Mutating a minibinder against CheW

The target is the bacterial chemotaxis protein CheW.

Target sequence: MTDQTPKEQEAAPAAGMEETAAESVHDRMTEVMGFKLGEEEYAIDIMRIKEITPFFELTPIPRAPSYILGILSLRGNIVPIFDIKKKMGLPLTEITGKTRIIVLKNDDEQVGVLVDAITSAAQIPEKSIEPPPPMIKGLEAEYITGIGQYRGRMMIIMNIDEIIKME

Starting binder sequence: PKTEEVKEFIDELYEVLDELRENGSKEEVKKKLQEIMDGFLINFTDDEEKRKAFKGFLVFMLKLLLNEADKQ

The two are predicted to dock like this:
């Protein structure tokens, strides 16, 4: 008799210590914001985003590494802006009316990253996120959290902390 | 402060770095840079939130300067 009797109960330690089964509605989903760097679509965890602003002229930082584009005054706060294409070794593109700055949530250090365009917010099932291959599109795996699919489009999910790390 | 004021301040930090790395230890360079940053911050008398945000930027700058000092 198939006894898929689920009478197997692990002797869980203490009932009072059970993880809340407050079943929030979920398949486990990762919410991301999609954006373009050149021809490819990338994404980062939307919870890491403080705000997204249009591009505005930057003030250069003298002698900074080439991946630091400059600083911007955002409501009186000085925010350094990263050219993540340079950091990741991707081809550079021109500034256009679609260019945006994604300002990241980063405790006491506000940092912005320059992107070629915002595409869309997306919810991607965590189970469908594939681990990064050793290299994809010339990118090192350390910059990538995973590969997601959204509406038939591939999104390269970035490890943003590794990308904004100064070396 | 305006971004141009910050740029001029950053230029000063790099001049100090260049002078000290010839004759100073890494710790002496770090201490002197921090003193200069603290002095600028004291003259930055705006509200507390802006002061905190600027401290965050100074931490970023200190990392940048110290990385420069570590590289030939």
């Amino acid at each position: 008799m198939t006894d898929q009797t689920p009478k197997e109960q692990e002797a869980a330690p203490a009932a009072g210590m059970e993880e809340t089964a407050a079943e929030s509605v979920h398949d486990r989903m990762t919410e991301v914001m999609g954006f373009k760097l050149g021809e490819e679509e990338y994404a980062i965890d939307i919870m890491r985003i403080k705000e997204i602003t249009p591009f505005f002229e930057l003030t250069p930082i003298p002698r900074a590494p080439s991946y630091i584009l400059g600083i911007l005054s955002l409501r009186g706060n000085i925010v350094p802006i990263f050219d993540i294409k340079k950091k990741m070794g991707l081809p550079l593109t021109e500034i256009t009316g679609k260019t945006r700055i994604i300002v990241l949530k980063n405790d006491d250090e506000q940092v912005g990253v320059l992107v070629d365009a915002i595409t869309s917010a997306a919810q991607i099932p965590e189970k469908s996120i594939e681990p990064p291959p050793p290299m994809i599109k010339g990118l090192e795996a350390e910059y990538i959290t995973g590969i997601g699919q959204y509406r038939g489009r591939m999104m390269i999910i970035m490890n943003i902390d590794e990308i904004i790390k100064m070396e | 402060p305006k971004t141009e004021e910050v740029k001029e301040f950053i230029d000063e930090l790099y001049e100090v770095l260049d002078e000290l790395r010839e004759n100073g230890s890494k710790e002496e360079v770090k201490k002197k840079l921090q003193e200069i940053m603290d002095g600028f911050l004291i003259n930055f008398t705006d509200d507390e939130e802006k002061r905190k945000a600027f401290k965050g930027f100074l931490v970023f700058m200190l990392k940048l300067l110290l990385n420069e000092a570590d590289k030939q």

The structures and the changes in binding described here all come from computation, and none has been measured.

The first candidate carries p.Leu62Phe, at a position in the binder's third helix that has no steady contact with CheW. Predicted affinity falls, and the starting design stays. Phe62 makes no steady contact either, while binder Lys63 leaves target Met166 and binder Glu68 loses its salt bridge to target Arg63. The bulkier ring may disturb how the helix sits.

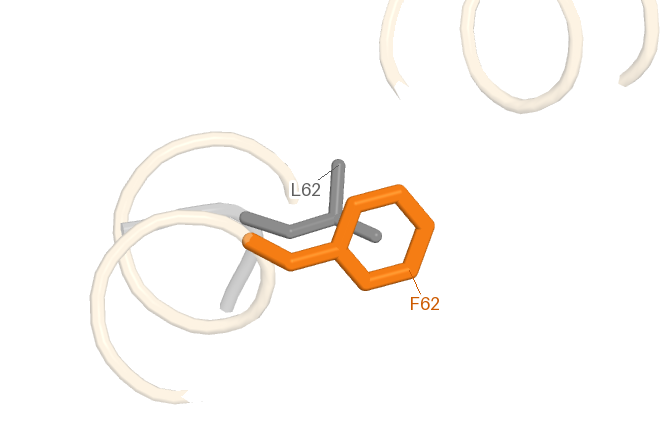
Binder mutation p.Leu62Phe, with the old side chain in gray and the new in orange; target residues, blue in the close-ups, are too distant to appear here. In every panel, a dashed line is a polar contact in that particular model; some don't hold up in repeat predictions, and the text doesn't count them.

Next comes p.Lys63Val. The binder's lysine forms a salt bridge with target Glu109 and lies against target Met166. Predicted affinity is essentially unchanged, so the lysine stays. Valine keeps the Met166 contact without the charge pair, which suggests that this salt bridge contributes little on balance.

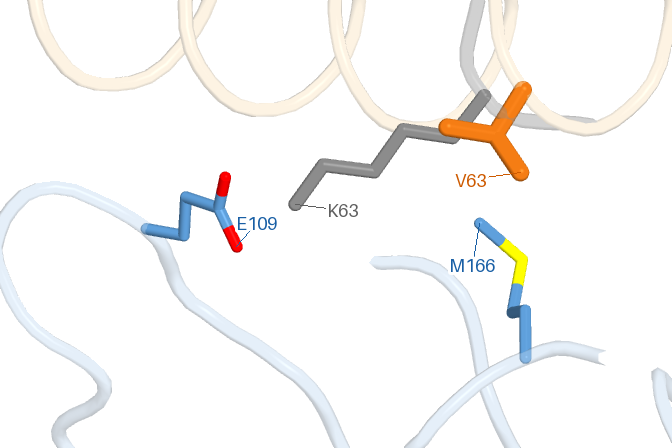
Mutation p.Lys63Val beside target Glu109 and Met166.

In p.Val59Lys, a third-helix valine that only grazes target Glu109 becomes lysine. Predicted affinity rises, making this the best design so far. Lys59 forms a salt bridge with target Asp108 and rests against Glu109. A long, positively charged side chain probably suits this acidic loop better than a short hydrophobic one.

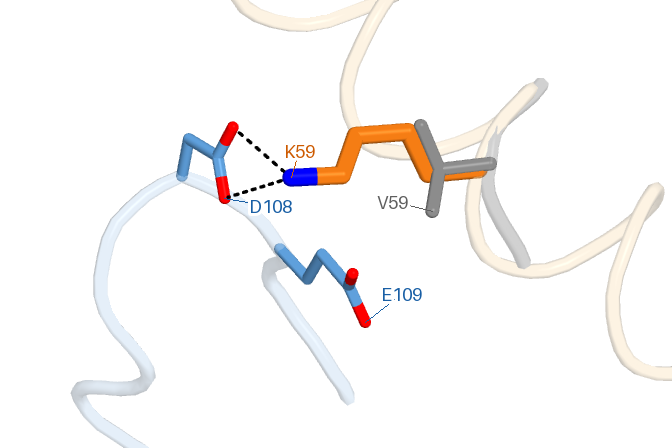
Mutation p.Val59Lys with target Asp108 and Glu109.

The pair p.Phe54Trp/p.Leu64Phe enlarges two hydrophobic residues of the third helix. Phe54 sits against target Ile78, and Leu64 against target Ala64 and Pro65. Predicted affinity falls sharply, and both mutations are dropped. The binder can no longer be placed on CheW with confidence, so there are no reliable new contacts to read. Crowding is plausible, but either mutation could be responsible.

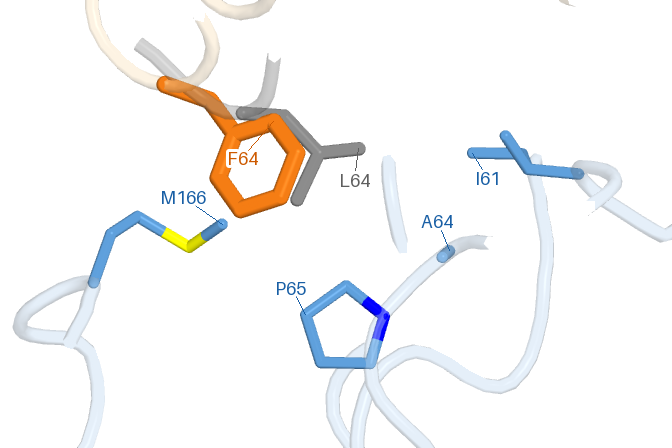
Mutation p.Leu64Phe with target Ile61, Ala64, Pro65 and Met166.

Mutation p.Lys2Thr lies in the loop at the binder's N-terminus, where the lysine has no lasting contact with the target. The result is a rise in predicted affinity, and Thr2 is carried forward. The threonine has no lasting contact either, so the interface offers no explanation for the gain.

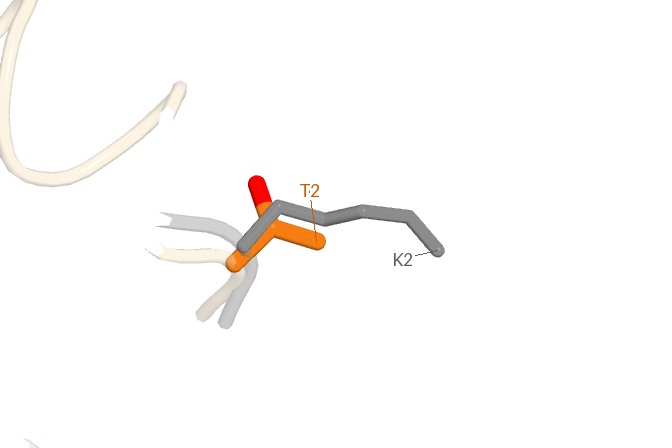
Mutation p.Lys2Thr, with no target residue near enough to show.

With p.Asn67Val, the candidate replaces a third-helix asparagine that brushes target Met166 and Glu167. Predicted affinity holds level, and the mutation is not kept. Valine brushes the same residues, apparently too lightly for its hydrophobic surface to matter.

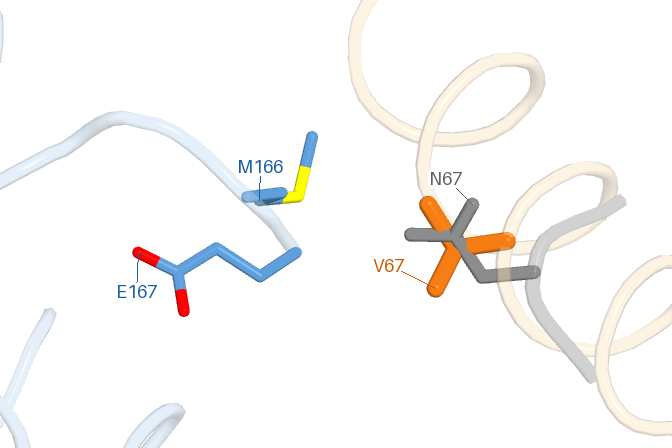
Mutation p.Asn67Val near target Met166 and Glu167.

Also in the third helix, p.Glu49Leu replaces a glutamate that does not steadily touch CheW. There is no appreciable change in predicted affinity, and Glu49 remains. Leucine likewise stays clear of the target, so it presumably has nothing to bury itself against.

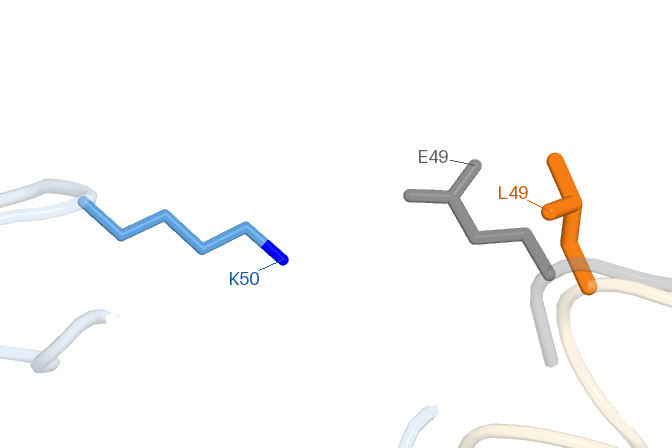
Mutation p.Glu49Leu, with target Lys50.

The next candidate combines p.Phe60Tyr/p.Glu68Val. Binder Phe60 nestles among target Ile68, Pro80, Phe82 and Met166, while binder Glu68 pairs with target Arg63. Predicted affinity falls steeply, and the pair is rejected. Tyr60 loses Ile68, and Val68 hardly reaches Arg63. Binder Lys59 and Lys63 also lose some packing, although binder Tyr14 gains a hydrogen bond to the backbone of target Pro62. A hydroxyl in a hydrophobic site and a missing salt bridge could each be costly, and this candidate cannot separate them.

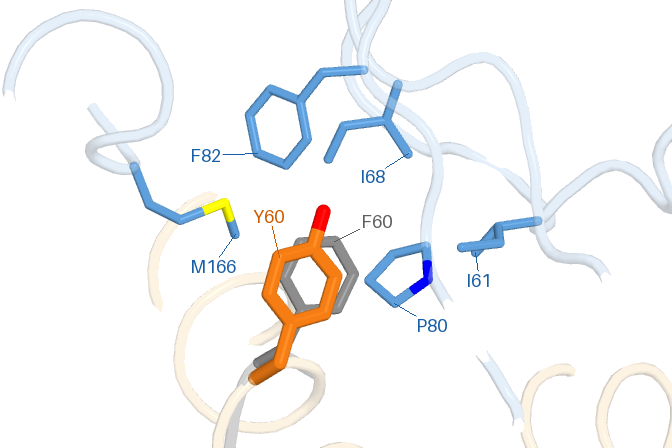
Mutation p.Phe60Tyr among target Ile61, Ile68, Pro80, Phe82 and Met166.

Mutation p.Glu49Ser returns to the binder glutamate that has no steady target partner. Predicted affinity stays about where it was, and the serine is not adopted. It finds no partner either. With acidic, hydrophobic and small polar residues faring alike, position 49 appears to matter little.

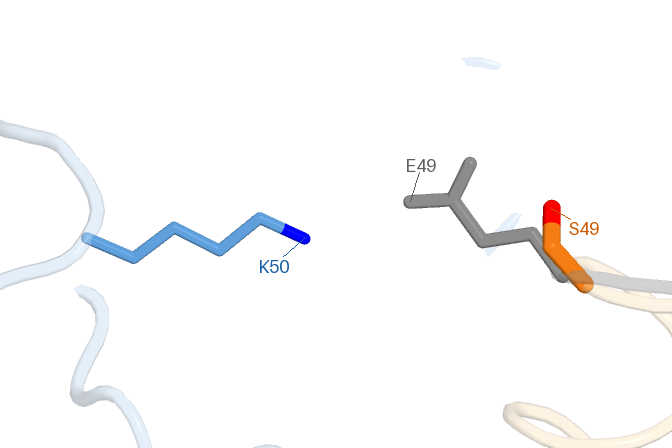
Mutation p.Glu49Ser, with target Lys50.

In p.Lys7Arg/p.Phe57Ile, both contacting helices change. Lys7, in the first, lies against target Thr59 and Pro62; Phe57, in the third, covers target Ile71, Ile78 and Pro80. Predicted affinity falls, and neither mutation is kept. Arg7 has no steady contact, and Ile57 keeps the isoleucines but misses Pro80. The binder shifts on the target, pulling its Thr3 away from target Thr59 and Ile71. New contacts, including binder Tyr14 with target Ile61, seem not to compensate. Either mutation could drive the shift.

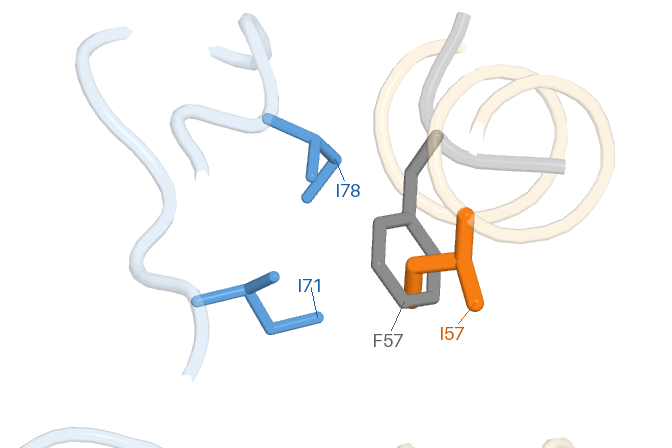
Mutation p.Phe57Ile with target Ile71 and Ile78, the old binder overlaid on the new pose.

The following candidate is p.Thr3Met/p.Phe60Trp. Thr3, in the first helix, hydrogen-bonds to target Thr59 and touches it along with Ile71, Leu72 and Ser73. Phe60 occupies the site lined by target Ile68, Pro80, Phe82 and Met166. Predicted affinity rises, and the pair joins the best design so far. Met3 gives up the hydrogen bond but keeps the packing, and Trp60 adds target Ile61 to its neighbors. Binder Leu64 also reaches Ile61, and binder Tyr14 bonds to the backbone of target Pro62, though binder Val6, Lys7 and Ile10 lose some contact. Fuller hydrophobic burial is a likely reason, but the credit cannot be divided between the mutations.

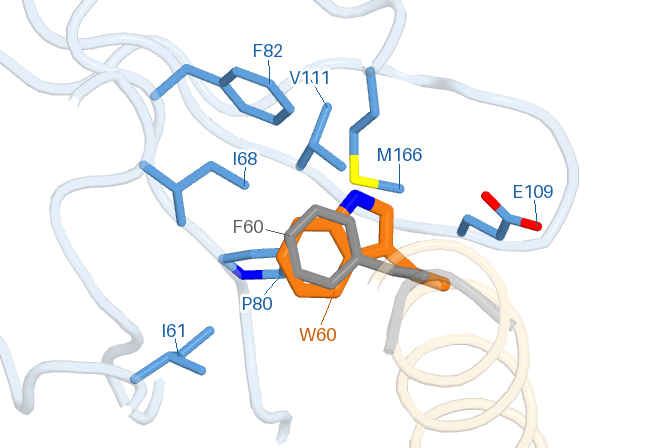
Mutation p.Phe60Trp among target Ile61, Ile68, Pro80, Phe82, Glu109, Val111 and Met166.

Both mutations of p.Met3Ser/p.Tyr14Arg are in the first helix. Met3 spans target Thr59, Ile71, Leu72 and Ser73, while Tyr14 lies on target Pro62 and Arg63 and hydrogen-bonds to the Pro62 backbone. A large fall in predicted affinity follows, so the previous residues stay. Ser3 has no steady contact, and Arg14 retains only the packing with Pro62. Serine is probably too short to cover the target's strand, and arginine brings positive charge near target Arg63; either or both may account for the loss.

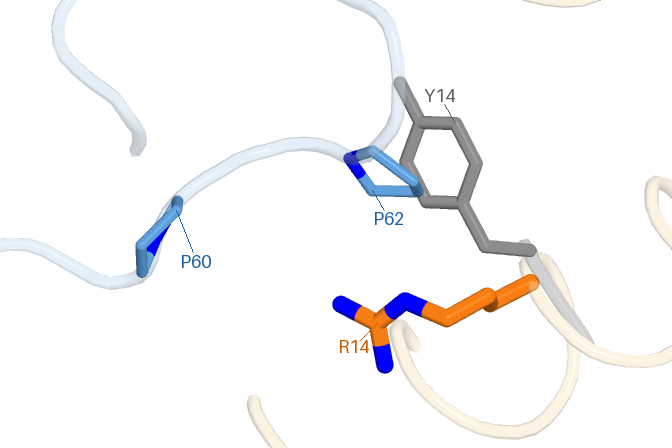
Mutation p.Tyr14Arg with target Pro60 and Pro62, the old binder overlaid on the new pose.

Mutation p.Lys63Arg exchanges the binder lysine that pairs with target Glu109 and touches target Met166. Predicted affinity barely moves, and lysine is retained. The arginine preserves the salt bridge but loses Met166, the reverse of valine earlier. Neither interaction seems essential by itself.

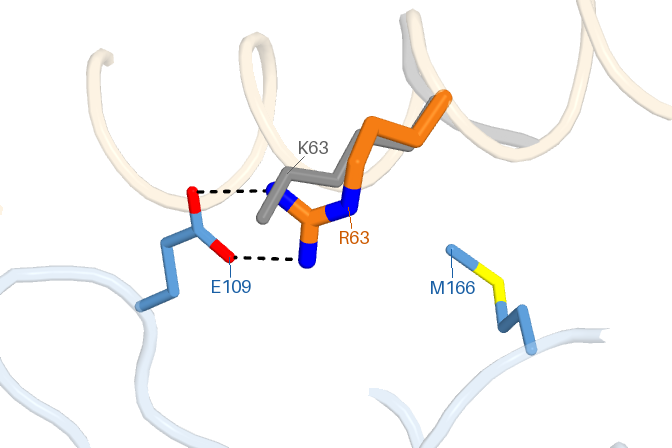
Mutation p.Lys63Arg beside target Glu109 and Met166.

Next, p.Phe57Met replaces the binder ring lying over target Ile71, Ile78 and Pro80. Predicted affinity falls a long way, and Phe57 stays. Methionine holds on to Ile78 alone. Binder Met3 also loses target Leu72 and binder Lys59 its packing on target Glu109, while binder Met61 gains target Ile61. This patch seems to need a broad, rigid ring, which would also fit the earlier decline in the candidate with isoleucine here.

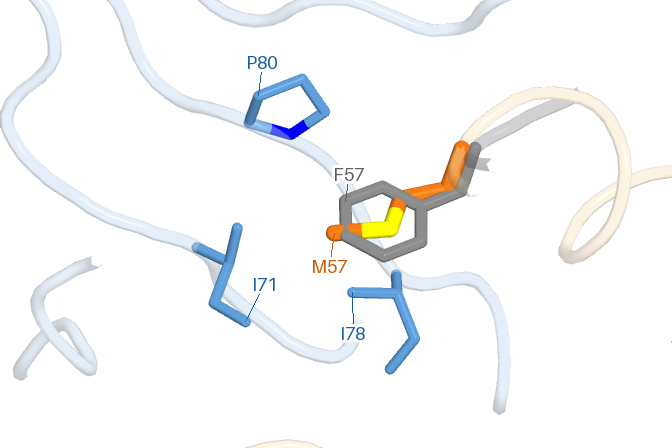
Mutation p.Phe57Met with target Ile71, Ile78 and Pro80.

In p.Ala53Lys, a third-helix alanine touching target Asn77 is lengthened. Predicted affinity is much the same, and the best design so far is unchanged. Lys53 reaches along target Gly76 and Asn77 and hydrogen-bonds to the backbone of Arg75. Other small gains appear, but binder Tyr14 loses target Pro62 and binder Phe57 loses target Pro80, so gains and losses may cancel.

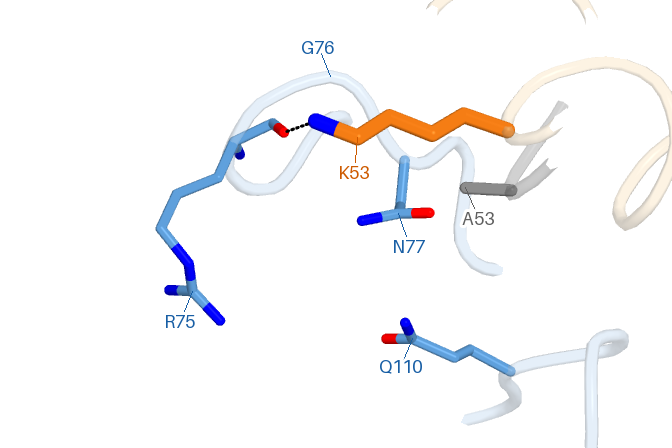
Mutation p.Ala53Lys with target Arg75, Gly76, Asn77 and Gln110.

The pair p.Arg21Ser/p.Phe54Ile alters a first-helix arginine close to the like-charged target Arg63, and the third-helix phenylalanine on target Ile78. It leaves predicted affinity about level and is set aside. Ser21 has no steady contact, and Ile54 only skims Ile78, which binder Met3 now reaches. Binder Phe57 and Leu64 each lose some packing. Relief from charge repulsion may offset these losses, or neither mutation may matter much.

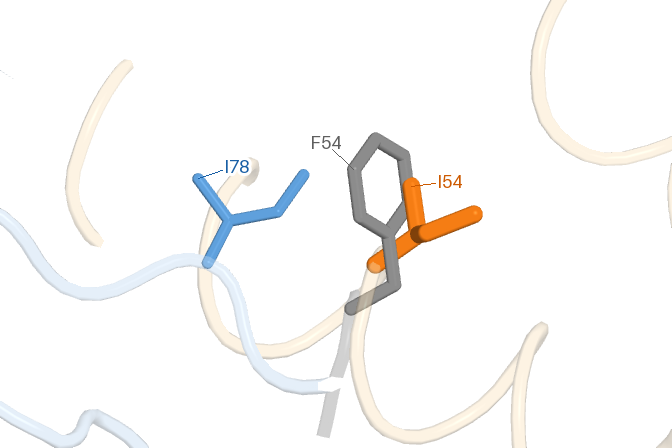
Mutation p.Phe54Ile beside target Ile78.

Mutation p.Met3Phe puts a ring in place of the binder methionine on target Thr59, Ile71, Leu72 and Ser73. No clear change in predicted affinity results, and Met3 remains. Phe3 keeps those neighbors and adds target Ile78. The site seems to accept either large hydrophobic residue, with little benefit from the extra reach.

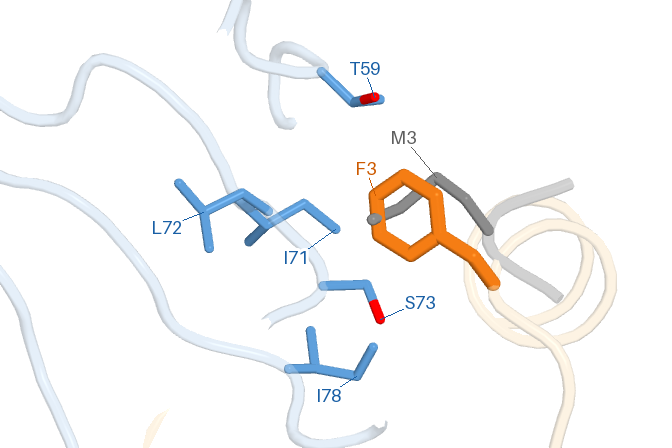
Mutation p.Met3Phe with target Thr59, Ile71, Leu72, Ser73 and Ile78.

The candidate p.Ala53Lys/p.Ala69Leu changes two third-helix alanines, the first touching target Asn77 and the second without steady target contact. Predicted affinity rises, and both mutations are kept. Lys53 again bonds to the backbone of target Arg75 and lies along Gly76 and Asn77, while binder Phe57 loses target Pro80. Since Lys53 alone made no clear difference, Leu69 appears to contribute, by itself or together with it. Leu69 does not steadily touch CheW, however, so the contacts leave its role unexplained.

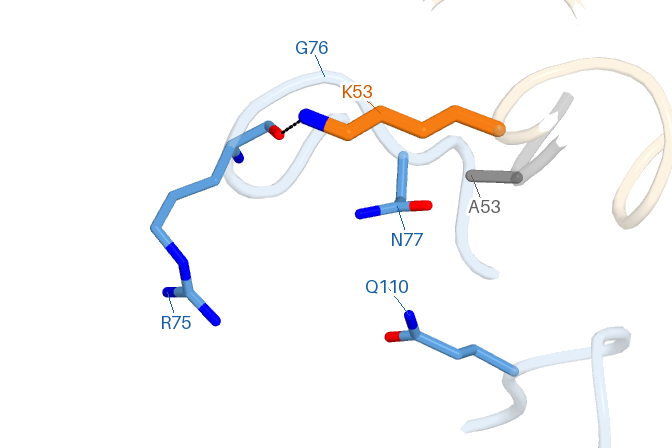
Mutation p.Ala53Lys, as part of this pair, with target Arg75, Gly76, Asn77 and Gln110.

This candidate is the best overall, carrying p.Lys2Thr/p.Thr3Met/p.Ala53Lys/p.Val59Lys/p.Phe60Trp/p.Ala69Leu. Its predicted affinity is far above that of the starting design, and its interface is modelled with confidence.

Final binder sequence: PTMEEVKEFIDELYEVLDELRENGSKEEVKKKLQEIMDGFLINFTDDEEKRKKFKGFLKWMLKLLLNELDKQ

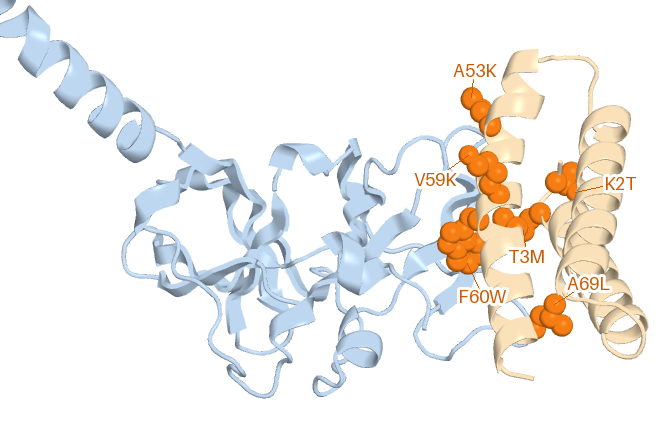
The final complex, with CheW in pale blue, the binder in pale orange and the side chains that differ from the start as orange spheres.

For CheW, the predictions favor a hydrophobic center supplied by the binder's first and third helices. Position 57 does best as phenylalanine, over target Ile71 and Ile78. Position 60 accommodates tryptophan among target Ile61, Ile68, Pro80, Phe82 and Met166, and position 3 takes methionine or phenylalanine against target Thr59 and Ile71 to Ser73. Binder Phe54 and Leu64 flank this center, and binder Tyr14 covers target Pro62.

Around the edge, the predictions favor complementary charge, most clearly binder Lys59 facing target Asp108. Binder Asp18 and Glu68 pair with target Arg63, though neither is tested alone. Positions 49, 63 and 67 tolerate the substitutions tried, while Thr2 and the Lys53/Leu69 pair help for reasons the contacts do not settle.

The predictions argue against methionine at binder position 57, phenylalanine at 62, and enlarging 54 and 64 together. They also disfavor Ser3 with Arg14, Tyr60 with Val68, and Arg7 with Ile57, each known only as a pair.